The starting design is a helical minibinder of 81 residues that rests its second and fourth helices against a polyketide synthase from Mycobacteriales, possibly a single domain of that protein.

Target sequence: MFKRRRAEGGRPPLTAAVLHGWLVEQIAERVNCSPADIDSAQPFENYGLDSRAAVQLSGKLEKLVEQRLSPAILFEYQTIDDLTVHLADRLQLSAR

Starting design: SDEWIDALVRKLKGMSFQQKLTVFLSVVARDIDSFTESQFERLIEVLYRIERDAGDDELDREVVRRIRDEFEEALERRRRQ

Structure prediction before any mutation:
Amino acid sequence: MFKRRRAEGGRPPLTAAVLHGWLVEQIAERVNCSPADIDSAQPFENYGLDSRAAVQLSGKLEKLVEQRLSPAILFEYQTIDDLTVHLADRLQLSAR
Amino acid sequence: SDEWIDALVRKLKGMSFQQKLTVFLSVVARDIDSFTESQFERLIEVLYRIERDAGDDELDREVVRRIRDEFEEALERRRRQ
Repeated sequence: MFKRRRAEGGRPPLTAAVLHGWLVEQIAERVNCSPADIDSAQPFENYGLDSRAAVQLSGKLEKLVEQRLSPAILFEYQTIDDLTVHLADRLQLSAR
Repeated sequence: SDEWIDALVRKLKGMSFQQKLTVFLSVVARDIDSFTESQFERLIEVLYRIERDAGDDELDREVVRRIRDEFEEALERRRRQ
């Protein structure tokens, strides 16, 4: 759970690195493999991620970034790397 | 003209639920906030038909309902413009 206001408690902000790692863990869990086996540059379809799981993951991602996201966002940005770059830019996340 | 929606409807015929969901989302992914009111209305009807194809699978129905709710909210935003 992340918020932008650090003056109210010092909760660490979401970063591009945290987002990327989170996506790796989520994909690995849903396709039942080790995070070490995830190639973040490969399309989600190469892991066998079905459309139901992609839509469900968009909902979890929405909660993580605290912003409304398209339920089709994993179809628009088809790799972990592409999705991370897009969201980091859209949300102005620091790299680390 | 909404020939691309007619083409989408024809393409979905005979597909499984997962195939329909994949094709629908792939087609709409880049333009979800830019459709006209009429296009949103037609796409929402397509989503009702896809939801029916989920049958009694509540998880599949919930997924389609979430997509449809997003489209209905986008339609309402369009109408207020």

Every structure and binding outcome here is computed rather than measured.

On binder helix 2, Leu21 touches target Ser51, Thr22 hydrogen-bonds to it, and Leu25 and Ala29 cover a nonpolar patch formed by target Ala72 and Phe75. On helix 4, Leu59, Val63 and Ile67 lie along target Arg52, Val55 and Pro71. Salt bridges flank this stretch: binder Asp60 pairs with target Arg52, and binder Glu70 and Glu73 with target Arg68.

## Design 1: V63D+E70M

Binder Val63 lies against target Arg52 and Val55, while Glu70 pairs with target Arg68 and touches Pro71. Predicted binding is much weaker than for the starting design. The binder cannot be placed reliably, perhaps because aspartate brings a charge against nonpolar target Val55.

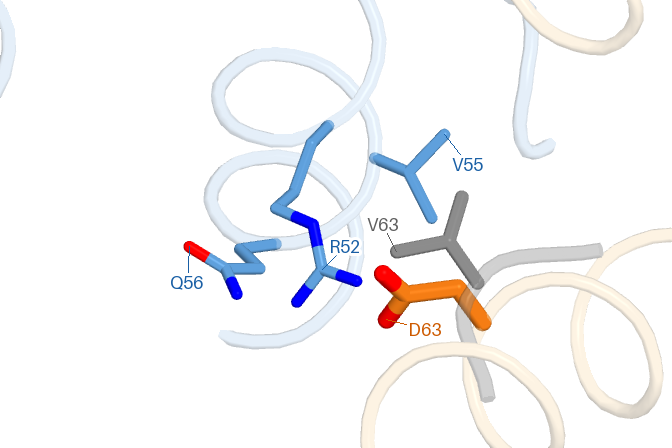
V63D beside target Arg52, Val55 and Gln56, with the old side chain gray, the new one orange and target residues blue. Dashes in these pictures mark polar contacts in a single prediction; a bond that most other predictions lack is treated as absent in the text.

## Design 2: S26M+V63D

Binder Ser26 only grazes target Phe75, and Val63 meets target Arg52 and Val55. This is a far poorer predicted binder than the start, with no dependable binding mode. V63D is shared with design 1, which makes it the likely cause, although it is never tested alone.

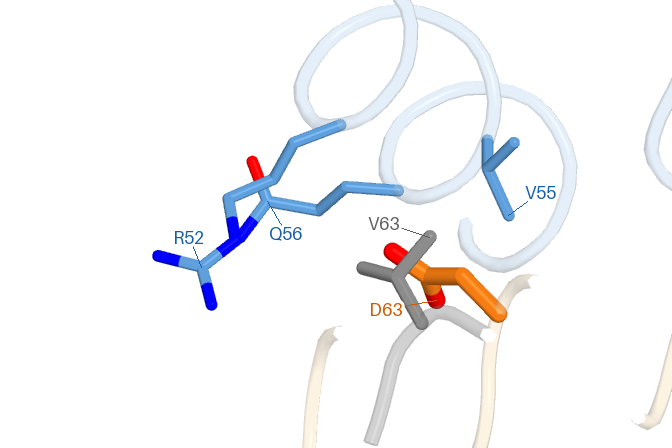
V63D with target Arg52, Val55 and Gln56.

## Design 3: A29H+D57W+E73Q

Binder Ala29 rests on target Phe75, loop residue Asp57 brushes target Arg52, and Glu73 pairs with target Arg68. The modelled interaction gets much weaker, leaving the start as the running best. The geometry is uncertain, but histidine may crowd the aromatic ring, and neutral glutamine cannot keep the salt bridge.

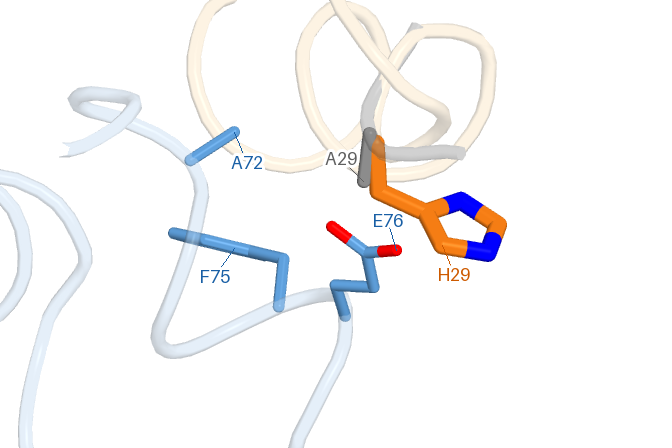
A29H laid onto the starting pose, near target Ala72, Phe75 and Glu76.

## Design 4: R30M+V63A

Binder Arg30 makes marginal contact with target Glu76, and Val63 sits against target Arg52 and Val55. Predicted binding is much stronger, and both mutations carry forward in the new running best.

Met30 has no steady target contact, while Ala63 keeps only target Val55. Binder Leu21 now reaches target Arg52 and Leu25 adds target Val55 and Pro71, though Ala29 eases away from target Phe75. A smaller side chain at 63 may let the helices settle more closely onto the target, but its effect cannot be separated from that of R30M.

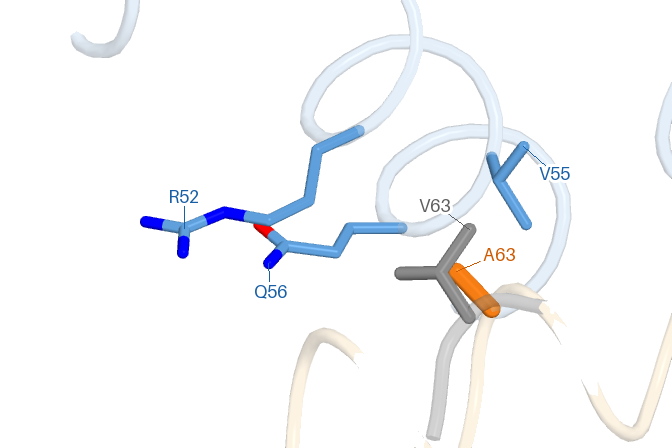
V63A with target Arg52, Val55 and Gln56.

## Design 5: L25I+A29R

Binder Leu25 spans target Val55, Pro71, Ala72 and Phe75, and Ala29 skims target Ala72, Phe75 and Glu76. The result is a much poorer predicted binder than design 4. Ile25 keeps the same partners, Arg29 lies against target Ala72 and Phe75, and binder Leu59 gains a backbone hydrogen bond to target Gln56. These contacts do not explain the loss. Beta-branched isoleucine or bulky arginine may simply fit less well.

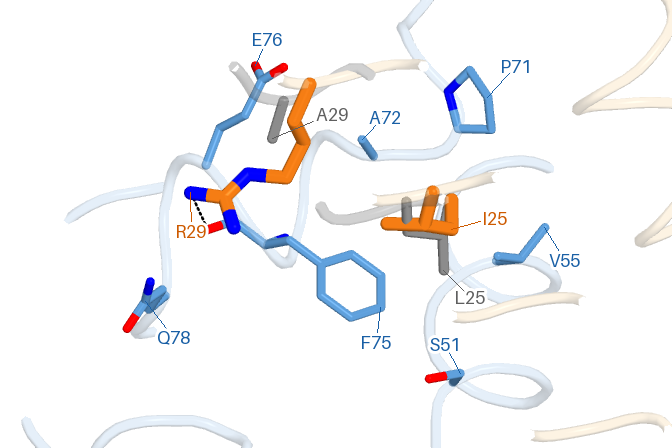
L25I+A29R among target residues including Val55, Pro71, Ala72 and Phe75.

## Design 6: Q18K+L59T

Binder Gln18 touches target Asp50 and Arg52 and hydrogen-bonds to the target backbone at Ser51 and Arg52. Binder Leu59 contacts target Gln56. Predicted binding is essentially unchanged, so design 4 remains the running best. Lys18 forms a salt bridge with target Asp50 and a backbone hydrogen bond to Ser51, and Thr59 still meets target Gln56. The new charge pair may offset the loss of glutamine's hydrogen bonds.

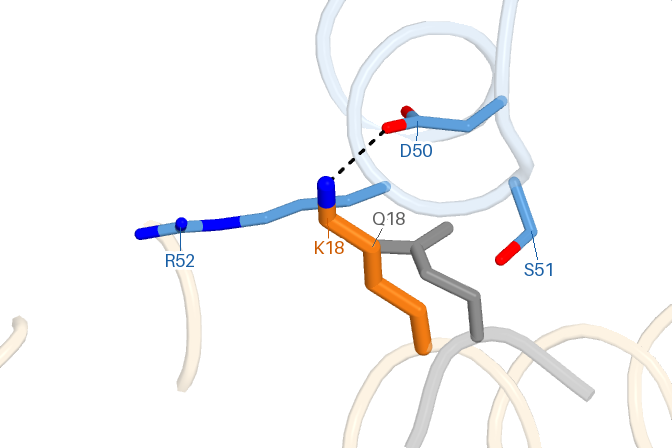
Q18K with target Asp50, Ser51 and Arg52.

## Design 7: V28I+D60W+R66K

Binder Val28 touches target Ala72, and Asp60 pairs with target Arg52. Binder Arg66 hydrogen-bonds to target Ser58 and the backbone of Val55 and Leu69, pairs with target Glu62 and leans on Pro71. The modelled interaction becomes far weaker, and no trustworthy arrangement emerges. Tryptophan removes a salt bridge, and lysine probably cannot reproduce the hydrogen bonding of arginine's broad guanidinium group.

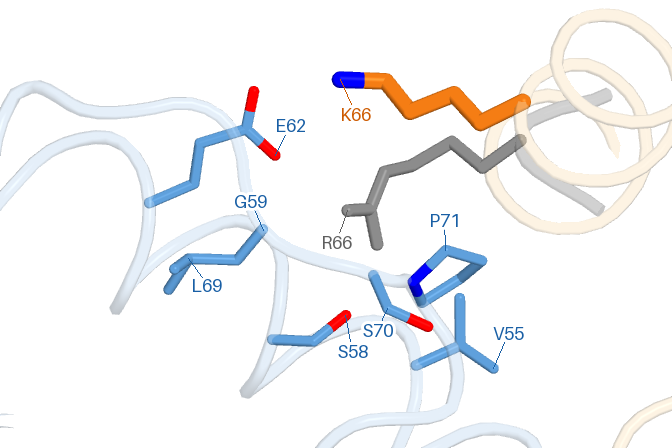
R66K laid onto the design 4 pose, with target Val55, Ser58, Glu62 and Leu69.

## Design 8: L21Y+D60A+E70K

Binder Leu21 contacts target Ser51 and Arg52, while Asp60 and Glu70 pair with target Arg52 and Arg68, respectively. Predicted binding is far weaker, and the binder's position is unresolved. Removing both acids and placing a lysine near target Arg68 plausibly spoils the charge match.

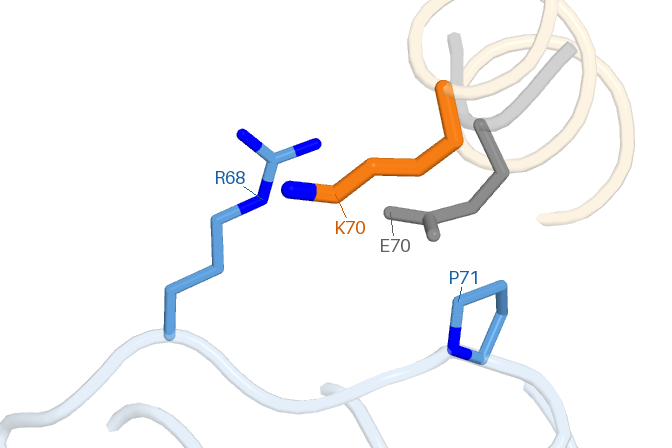
E70K laid onto the design 4 pose, beside target Arg68 and Pro71.

## Design 9: L21D+V28S+R66T

Binder Leu21 lies against target Ser51 and Arg52, Val28 meets target Ala72, and Arg66 holds the polar network around target Ser58 and Glu62. This design is a much poorer predicted binder. Its contacts cannot be read reliably, but the short polar replacements probably give up both nonpolar surface and reach.

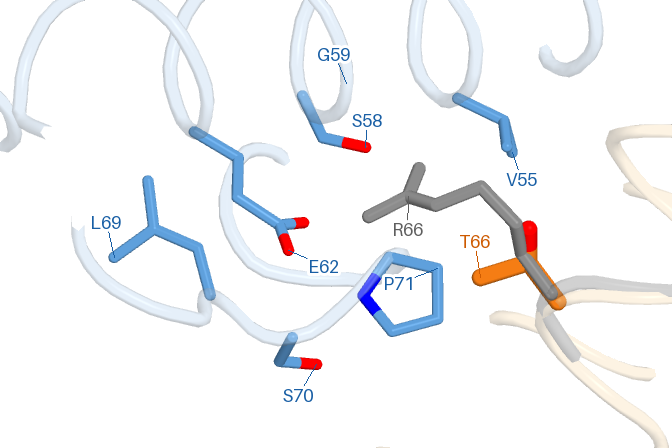
R66T laid onto the design 4 pose, near target Ser58, Glu62, Leu69 and Pro71.

## Design 10: A29G+L59Y+A63F

Binder Ala29 borders the patch around target Phe75, Leu59 touches target Gln56, and Ala63 faces target Val55. The modelled interaction gets much weaker, with no well-defined complex. Phenylalanine may be too large for position 63, and flexible glycine may destabilize helix 2.

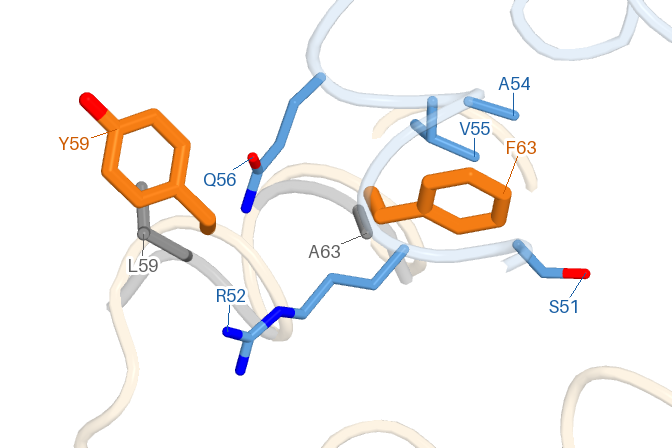
L59Y+A63F laid onto the design 4 pose, with target Arg52, Val55 and Gln56.

## Design 11: A29G+L59A+A63R

The same binder residues change: Ala29 near target Phe75, Leu59 at target Gln56 and Ala63 at target Val55. Predicted binding is again far weaker, and the placement is uncertain. This fits a position 63 that tolerates neither bulk nor charge, although A29G could contribute both here and in design 10.

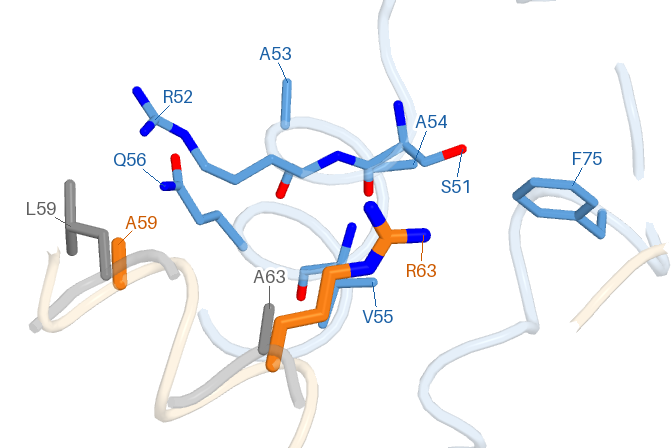
L59A+A63R laid onto the design 4 pose, with target Arg52, Val55 and Gln56.

## Design 12: L21N+V28Y+R66Y

Binder Leu21 covers target Ser51 and Arg52, Val28 touches target Ala72, and Arg66 bonds to target Ser58, Glu62 and nearby backbone. The combination makes a far poorer predicted binder that cannot be positioned with confidence. Tyrosine is unlikely to replace arginine's network, and the helix 2 mutations may also disturb the fit.

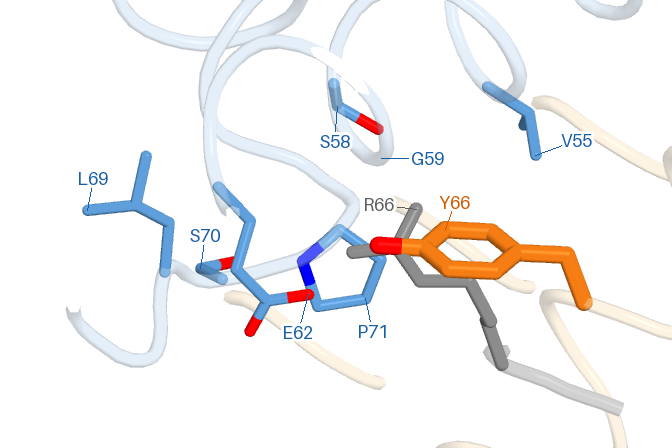
R66Y with target Val55, Ser58, Glu62 and Leu69.

## Design 13: V28L+D60E+E70L

Binder Val28 contacts target Ala72, Asp60 pairs with target Arg52, and Glu70 meets target Arg68 and Pro71. Predicted binding is much weaker. No reliable contacts are available to explain why, though the longer side chains at 28 and 60 might fit poorly despite their similar chemistry.

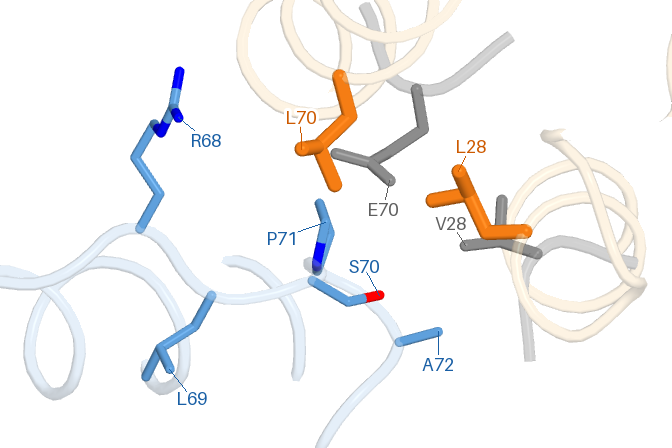
V28L+E70L with target Arg68, Pro71 and Ala72.

## Design 14: Q18L+L21M+D60S

Binder Gln18 hydrogen-bonds to the backbone of target Ser51 and Arg52, Leu21 touches both residues, and Asp60 pairs with that arginine. The modelled interaction is far weaker than in design 4.

Leu18 keeps a backbone hydrogen bond to target Ser51, but its side chain can form none. Met21 shifts from target Arg52 to Val55, and Ser60 offers target Arg52 a hydrogen bond in place of the salt bridge. Binder Leu25 also loses target Val55 and Pro71. A looser hold on both the arginine and the nonpolar patch is the likely cost.

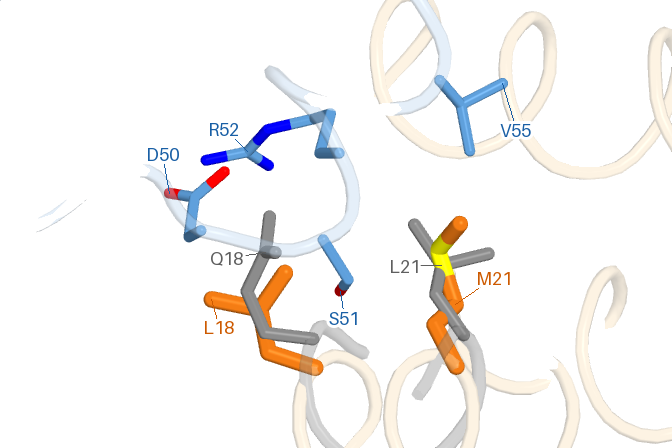
Q18L+L21M with target Asp50, Ser51, Arg52 and Val55.

## Design 15: K11A+L59E+E70Y

Binder Lys11, on helix 1, has no consistent target contact. Leu59 touches target Gln56, and Glu70 pairs with target Arg68 and contacts Pro71. Predicted binding is stronger, and this becomes the running best with all three mutations kept.

Ala11 stays off the interface, Glu59 forms a salt bridge with target Arg52, and Tyr70 lies against target Ser70 and Pro71. Binder Arg66 loses its hydrogen bond to target Val55 and its contact with Pro71. Aromatic rings often sit well on proline, so this contact and the new charge pair may outweigh the lost salt bridge at 70, though neither is tested alone.

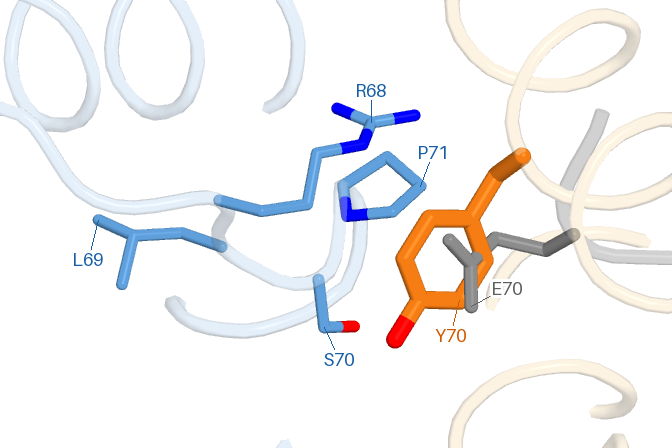
E70Y beside target Arg68, Leu69, Ser70 and Pro71.

## Design 16: T22A+S26D+Y70N

Binder Thr22 hydrogen-bonds to target Ser51 and touches Phe75, Ser26 grazes the same ring, and Tyr70 covers target Ser70 and Pro71. This is a much poorer predicted binder than design 15. Ala22 scarcely reaches target Ser51, Asp26 stays at the edge of target Phe75, and Asn70 keeps only target Pro71. Binder Arg66 regains the contacts it lost in design 15, but Ile67 leaves target Val55. The missing hydrogen bond at 22 and reduced nonpolar contact probably dominate.

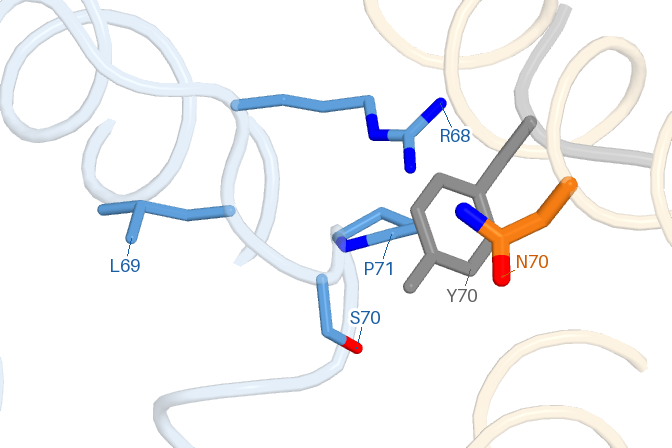
Y70N beside target Arg68, Leu69, Ser70 and Pro71.

## The best design

Design 15 is the best overall and a far better predicted binder than the start. It carries K11A+R30M+L59E+V63A+E70Y, and its interface is modelled with confidence.

Final sequence: SDEWIDALVRALKGMSFQQKLTVFLSVVAMDIDSFTESQFERLIEVLYRIERDAGDDEEDREAVRRIRDYFEEALERRRRQ

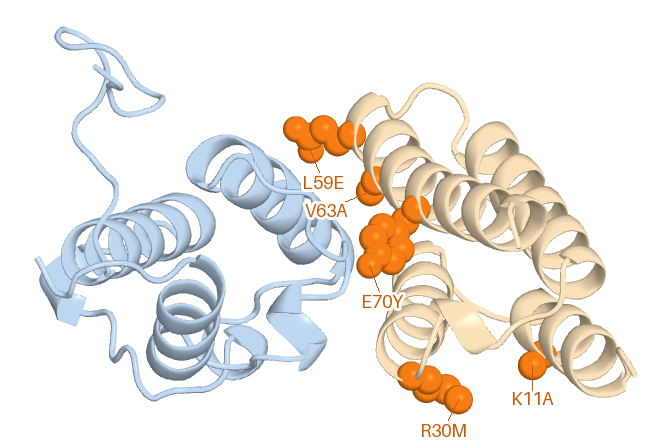
The final complex, with the target pale blue, the binder pale orange and the side chains that differ from the start as orange spheres.

## What the target wants

The predictions favor nonpolar cover for target Val55, Pro71, Ala72 and Phe75, supplied by binder Leu25, Val28, Ile67, a small residue at 63 and an aromatic ring at 70. Around target Ser51, they favor hydrogen bonds from binder Gln18 and Thr22, with Leu21 alongside. The target's arginines are best met by acids: binder Asp57, Glu59 and Asp60 for Arg52, and binder Glu73 for Arg68.

They disfavor bulk or charge at binder position 63, and every design that replaces Leu21, Ala29, Val28, Asp60 or Arg66 has much weaker predicted binding. Because the mutations always come in combination, these preferences for individual positions remain inferences.